Designing a minibinder for a DUF3558 protein

The target is a DUF3558 domain-containing protein from a Rhodanobacteraceae bacterium.

Target sequence: MSAFRRLLCALAVTALVACGGSNNDASVQATPADVADAVAAAAEASIATHPLCALVEFDEVSAVVGGHIAKLDVIDDESLHSVDCVFLDPQDIYNGLSIKFVSTERLVKTASRWSSASAYFEEWGRGGTVVAGLGDGAAWVELPGGLLVHRGDHVLHLSADKADVSNADVRARFETLARQVLSRLP

Starting binder sequence: MSELEKFFKSKKGLIIIKKLIIKILKEKYKGISSDDIAYFMEKAFKETNNNVEIAYLKAEKYVKDYLK

Predicted complex (target, then binder):
């Protein structure tokens, strides 16, 4: 059984065992349907909107990644120390753009190891290709691939699965969007 | 199954699976904070170019090594 299949089985078993008391003769078995249900339930945990995500217009995202961006999924999770705004084309959900928002206030409030946005940027921007004149510091980071930008008490991470970041015009579109978002942050 | 695989390749799916990995490892291992697990997980995803299967195993190894 592959590691991926073991991960999916662990998700299904954990949900069942966490709810159950003492087992008897019946064993708990994860089926493909049980795994699909656990994944669907996890996907439904997304929130509908967030003030940070509202700073960004759908047309601005379409200008970067193409397609018809018309859906927003927001993931606000304390354990990730961030608000992730996932902008999607409803006709192609695998061709979208994520903007991850991190702040010093959020990092402290969620009890992270990071005391500041600056410290967060130094860790995850290390080894990236520096971008001059964008925020207090910016870098194209290899993994997860995308544009990481630090300004004051904020970090942004812009990434898209299908954007060809080796293309200078594509990079310029990302950098333009980052400047627009930075201009709207308090 | 094909829909599940497509989902895990999407940006939304990737974020969701990361949340689930933190939850799984937090339940399985005691004496480690969610922040430490999240850090090991993000490091593992970075090192494996977002290969979910390998990143999960590597993150679990980091957690085990931390608890030694």
């Amino acid at each position: 059984m592959s590691a991926f299949r073991r991960l999916l089985c662990a998700l299904a078993v954990t949900a069942l065992v966490a709810c159950g008391g003492s087992n008897n003769d019946a064993s708990v078995q994860a089926t493909p349907a049980d795994v699909a249900d656990a994944v669907a339930a996890a996907a439904e945990a997304s929130i509908a909107t967030h003030p940070l995500c509202a700073l960004v217009e759908f047309d601005e995202v379409s200008a970067v990644v193409g397609g018809h961006i018309a859906k927003l999924d927001v993931i606000d999770d304390e354990s990730l120390h961030s608000v992730d705004c996932v902008f999607l084309d409803p006709q192609d959900i695998y061709n979208g753009l994520s903007i991850k928002f991190v702040s010093t206030e959020r990092l402290v409030k969620t009890a992270s190891r990071w005391s500041s946005a600056s410290a967060y940027f130094e860790e995850w921007g290390r080894g990236g290709t520096v971008v001059a004149g964008l925020g207090d510091g910016a870098a194209w980071v290899e993994l997860p691939g995308g544009l990481l930008v630090h300004r004051g008490d904020h970090v942004l991470h812009l990434s898209a699965d299908k954007a060809d970041v080796s293309n200078a015009d594509v990079r310029a579109r990302f950098e333009t969007l980052a400047r627009q978002v930075l201009s709207r942050l308090p | 199954m094909s829909e599940l695989e497509k989902f895990f390749k999407s940006k939304k799916g990737l974020i969701i699976i990361k949340k689930l990995i933190i939850k799984i490892l937090k339940e399985k291992y005691k004496g480690i904070s969610s922040d430490d697990i999240a850090y090991f997980m993000e490091k593992a995803f970075k090192e494996t170019n977002n290969n979910v299967e390998i990143a999960y195993l590597k993150a679990e190894k980091y957690v085990k090594d931390y608890l030694k």

Every structure and binding outcome here comes from prediction, and none from measurement.

We begin in the binder's fourth helix, changing Val52 to Trp and Glu53 to Ile. The calculation disfavors this design. In the parent sequence, Val52 grazes the target's Leu7, while Glu53 rests on the target's Ala3 and Phe4 and hydrogen bonds to the Phe4 backbone. Isoleucine's side chain cannot make that bond, and tryptophan may be too bulky, but with no reliable pose for the variant, these remain guesses.

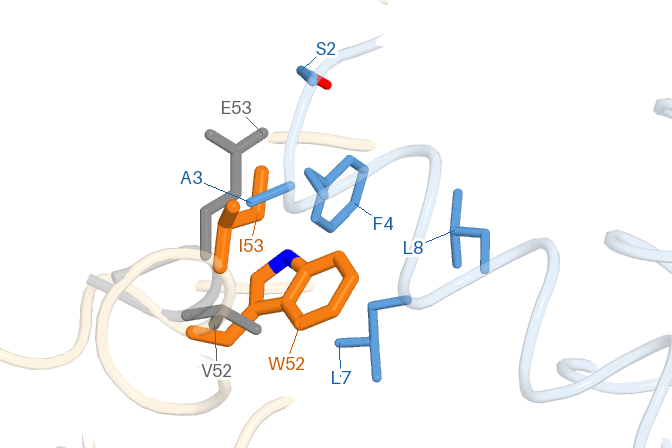
Glu53 to Ile and Val52 to Trp on the parent's pose near target Ala3, Phe4 and Leu7, with old side chains gray, new ones orange and target residues blue. Throughout, dashed lines are the polar contacts of just the one model drawn; the description keeps to bonds found in a majority of the models.

Next come Asn50 to Met, in a loop, and Tyr66 to Lys, in the fourth helix. Predicted affinity rises. Asn50 only brushes the target's Pro144, whereas methionine packs against it, plausibly because a flexible nonpolar chain suits the proline ring. Position 66 makes no lasting target contact either way, though we cannot rule out its contribution. This design becomes the parent sequence.

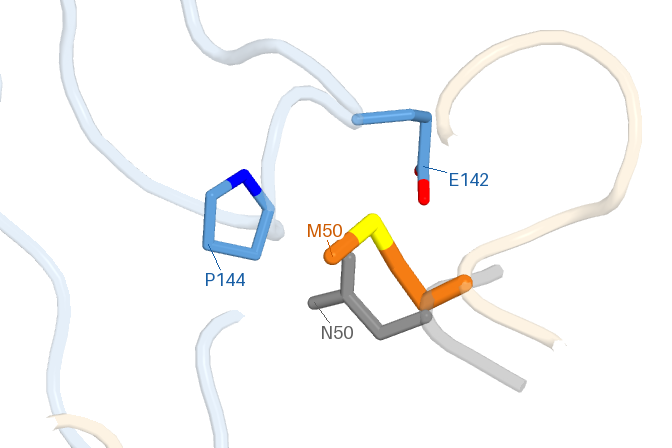
Asn50 to Met beside target Glu142 and Pro144.

Now we change Leu20 to Ser in the second helix and Tyr39 to Trp in the third. The design is predicted to bind much worse, and its placement is uncertain. Leu20 had packed against the target's Leu11. Tyr39 had nestled among the target's Arg113, Trp114, Glu123 and Trp124, hydrogen bonding to Glu123. Serine gives up nonpolar surface and tryptophan lacks the hydroxyl, so either could be responsible.

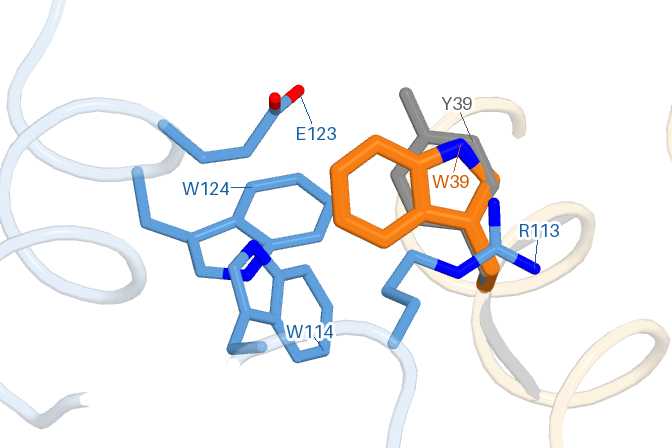
Tyr39 to Trp on the parent's pose, among target Arg113, Trp114, Glu123 and Trp124.

With Glu53 to Tyr and Tyr56 to Trp, both in the fourth helix, predicted affinity falls. Tyr53 lies against the target's Arg6, Leu7 and Ala10, and Trp56 extends its predecessor's contact with Leu7 to Ala10 and Leu11. But position 53 leaves the target's Ala3 and Phe4, losing the backbone hydrogen bond. The added aromatic packing apparently does not make up for what it replaces.

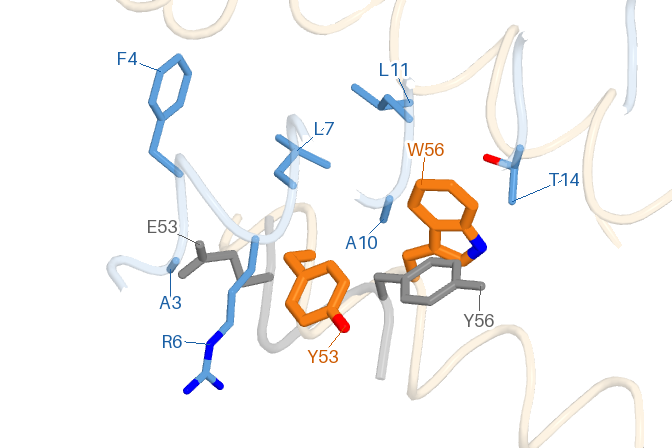
Glu53 to Tyr and Tyr56 to Trp along the target stretch from Ala3 to Thr14.

In the third helix, we try Asp36 to Ser with Lys43 to Glu. This design is strongly disfavored by the calculation and yields no trustworthy pose. Asp36 had formed a salt bridge with the target's Arg113, which neutral serine cannot do. Lys43 had only skimmed the target's Trp124, but reversing its charge might repel the neighboring Glu123.

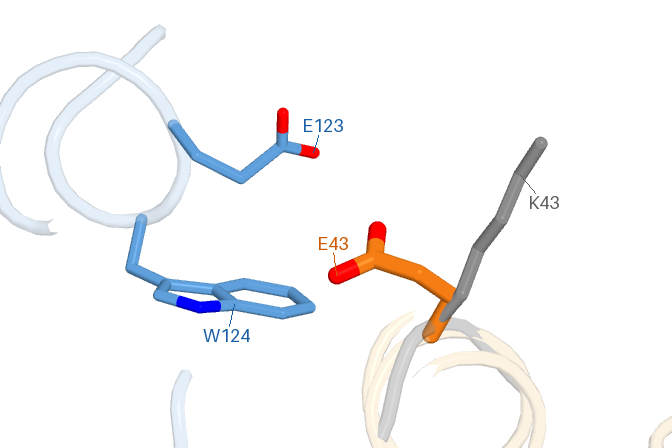
Lys43 to Glu on the parent's pose, near target Glu123 and Trp124.

Within the second helix, we change Lys11 to Gln, Lys19 to Arg and Ile24 to Val. The design is predicted to bind more tightly. Gln11 keeps lysine's contacts with the target's Ser98, Ser159, Ala160 and Asp161, and its amide adds hydrogen bonds to Ser159 and Asp161. Arg19 retains the salt bridge to the target's Asp77 and also bonds to the backbone of Ala42. Val24 touches the target's Leu11 and Thr14, as isoleucine did. The new hydrogen bonds are a likely explanation, and all three substitutions enter the parent sequence.

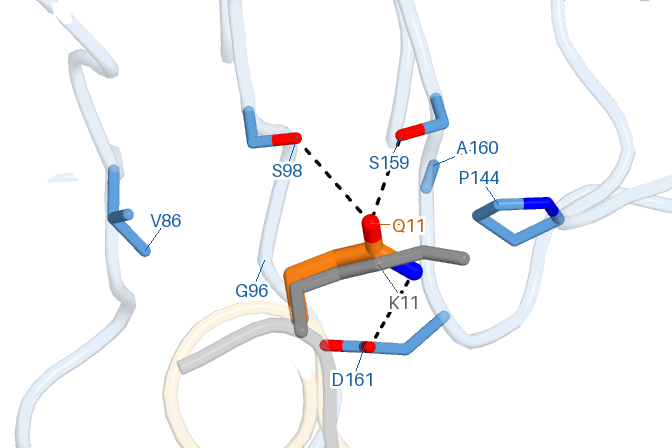
Lys11 to Gln near target Ser98, Ser159, Ala160 and Asp161.

Turning to the first helix, we make Glu3 to Tyr, Glu5 to Pro and Phe7 to Trp. Predicted affinity is essentially unchanged. Tyr3 reaches the target's Leu8 and Pro32, and Trp7 packs against its Val39 and Ala43. Meanwhile, position 5 loses its hold on the target's Ser2 and Phe4, and position 7 its backbone bond to Tyr94. Gains and losses may cancel, and the parent sequence stays.

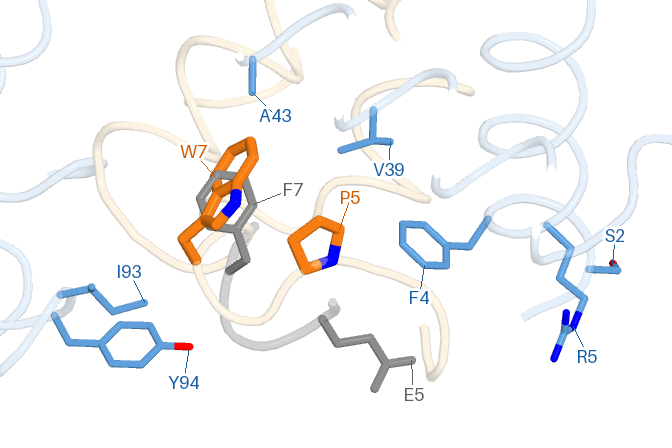
Phe7 to Trp and Glu5 to Pro, with target Ser2, Phe4, Val39, Ala43 and Tyr94.

Then we combine Glu3 to Trp, Lys46 to Tyr and Glu53 to His. Predicted affinity decreases sharply. Lys46, in the third helix, had lain against the target's Trp124 and hydrogen bonded to the Arg126 backbone; tyrosine trades both for packing on Leu143. His53 loses the contact with the target's Ala3, and Trp3 finds no steady partner. The losses at 46 and 53 are the likelier causes.

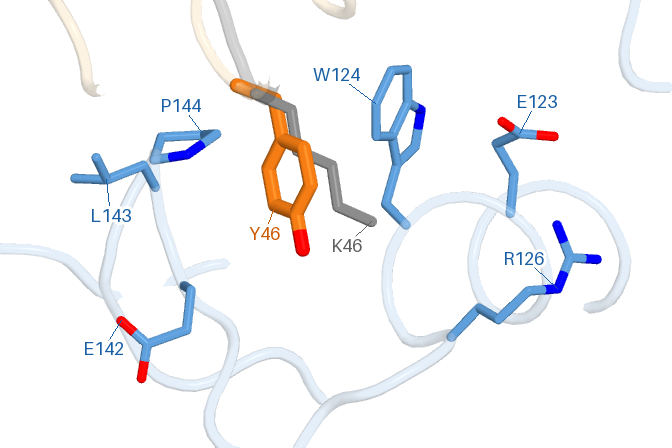
Lys46 to Tyr among target Trp124, Arg126 and Leu143.

For Arg19 to Gln with Lys46 to Ile, the calculation shows no clear preference. Gln19 replaces the salt bridge to the target's Asp77 with a hydrogen bond and lets go of its Ile75 and Ala42. Ile46 loses the bond to the target's Arg126 but packs against both Trp124 and Leu143. Neither positive charge seems indispensable here, though the substitutions could offset each other. We keep the parent sequence.

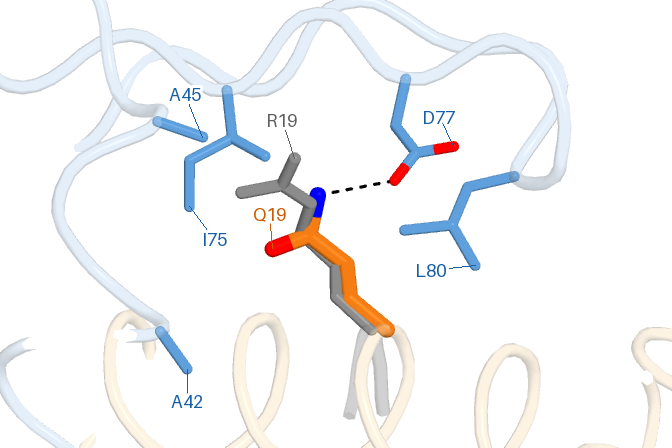
Arg19 to Gln beside target Ala42, Ile75 and Asp77.

Now take Lys28 to Leu, Asp36 to Ile and Glu53 to Asn. The design is predicted to bind far more weakly, with no dependable pose. Lys28, in the second helix, had no stable target contact, whereas Asp36 had paired with the target's Arg113 and Glu53 had touched its Ala3. A large drop again accompanies removal of the Asp36 charge, which suggests that salt bridge matters, although it is never removed alone.

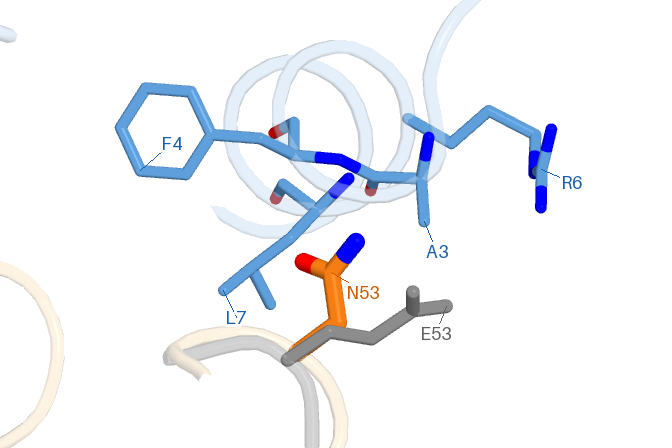
Glu53 to Asn on the parent's pose, near target Ala3, Phe4, Arg6 and Leu7.

Changing Lys46 to Phe and the loop residue Asn49 to Asp gives a design predicted to bind worse. Phe46 packs against the target's Trp124, Val141 and Leu143 but cannot bond to Arg126, and Asp49 brings a charge to the edge of the target's nonpolar Leu143 and Pro144. Since Ile46 also lost that bond without an overall penalty, the ring's bulk or the new charge may matter more.

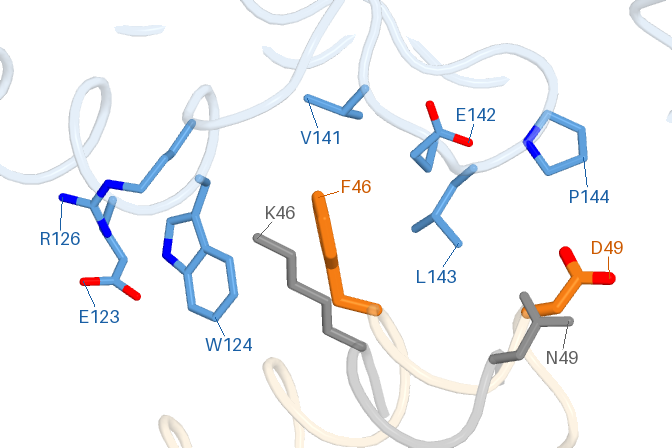
Lys46 to Phe and Asn49 to Asp near target Trp124, Arg126, Val141, Leu143 and Pro144.

Back in the first helix, we try Glu5 to Val, Lys6 to Phe and Phe8 to Ile. Predicted affinity holds about level. Val5 drops the contacts with the target's Ser2 and Phe4, while Phe6 leans on its Tyr94 just as lysine did. Ile8 keeps the target's Phe4 but no longer reaches Leu8 or Val39. This helix appears tolerant, and the parent sequence stands.

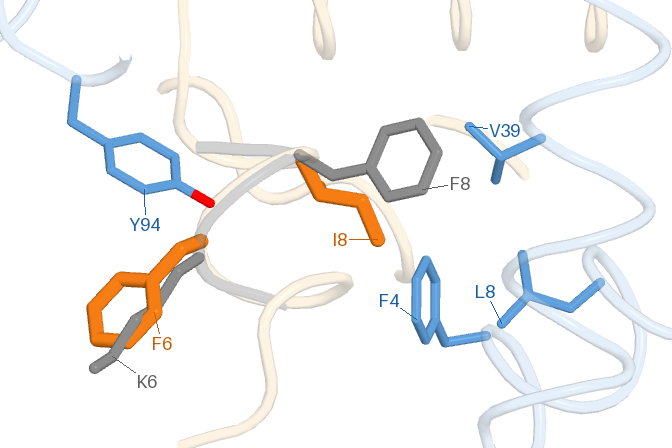
Phe8 to Ile and Lys6 to Phe, with target Phe4, Leu8, Val39 and Tyr94.

The pairing of Val24 to Thr and Glu53 to Leu is disfavored by the calculation. The binder shifts, so that position 24 leaves the target's Leu11 and Thr14 for Phe4, and position 53 leaves Ala3 and merely grazes Ala12. Threonine resembles valine in shape, but its hydroxyl may suit this largely nonpolar helix poorly. Either substitution could drive the movement.

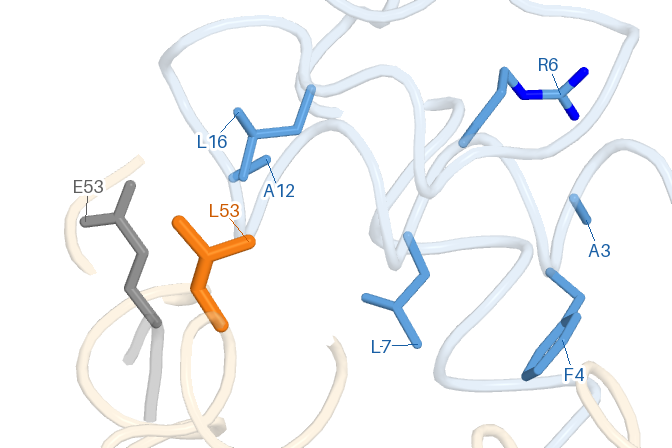
Glu53 to Leu, with target Ala3, Phe4, Leu7 and Ala12.

With Gln11 to Asn and Lys28 to Gln, predicted affinity increases. The shorter Asn11 gives up the contact with the target's Ala160 and the side-chain bond to Asp161, but now hydrogen bonds to the backbone of Ser159 while keeping its earlier bond to that residue. A compact amide may simply fit this strand better. Position 28 still has no steady target contact. Both substitutions pass into the parent sequence.

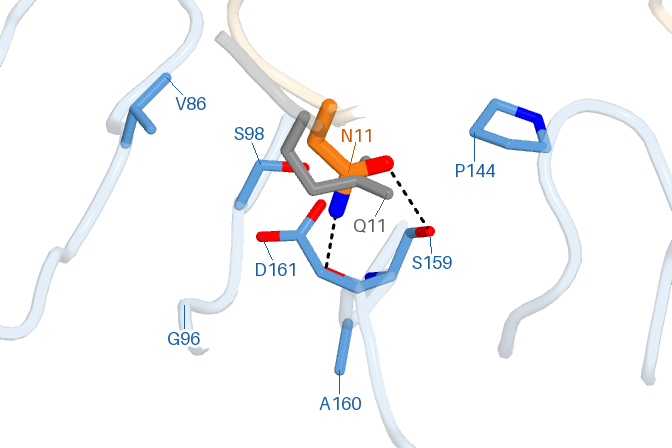
Gln11 to Asn near target Ser98, Ser159 and Asp161.

We then change Ser10 to Asn, in a loop, along with Leu20 to Gln and Val24 to Thr. Predicted affinity falls steeply, and the binder moves. Asn10 loses serine's contact with the target's Tyr94, Gln20 puts a polar amide against its Ala10 and Leu11, and Thr24 slips off Leu11. Asn11 also loses its bond to the target's Ser159 backbone. As with the earlier Ser20 and Thr24 designs, making this face polar seems costly.

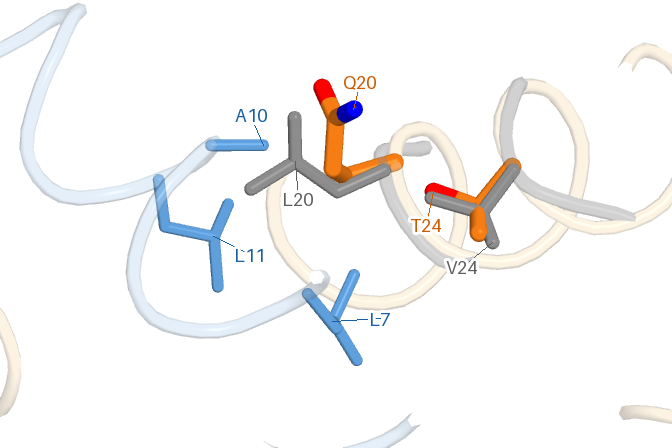
Leu20 to Gln and Val24 to Thr near target Leu7, Ala10 and Leu11, with the old binder laid onto the new pose.

The best design overall is therefore the one that introduces Asn11 and Gln28, and it also carries Arg19, Val24, Met50 and Lys66. It is predicted to bind far better than the starting binder, with a confidently modelled interface.

Final binder sequence: MSELEKFFKSNKGLIIIKRLIIKVLKEQYKGISSDDIAYFMEKAFKETNMNVEIAYLKAEKYVKDKLK

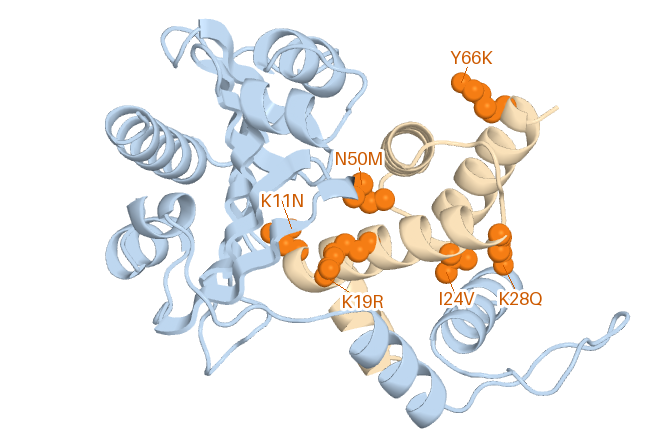
The final complex, with the target pale blue, the binder pale orange and the side chains that differ from the start as orange spheres.

So what does this target want? Substitutions always came in groups, so each preference is an inference. The predictions favor nonpolar side chains at binder positions 17, 20 and 24, covering the target's Leu11. They favor a small amide at 11 for the target's Ser159, arginine at 19 for its Asp77, though glutamine appears tolerated, and methionine at 50 for its Leu143 and Pro144. On the third helix, they favor keeping Asp36 against the target's Arg113, alongside the untested Asp35, and Tyr39 bonded to its Glu123. Binder position 46 accepts lysine or isoleucine against the target's Trp124, and position 53 is best left as glutamate beside its Ala3 and Phe4, since every design replacing it is disfavored.

The predictions argue against polar residues at binder positions 20 and 24, against losing the charge at 36, and against aromatic rings at 46. The first helix allows more freedom, but adding aromatic residues there brings no predicted gain.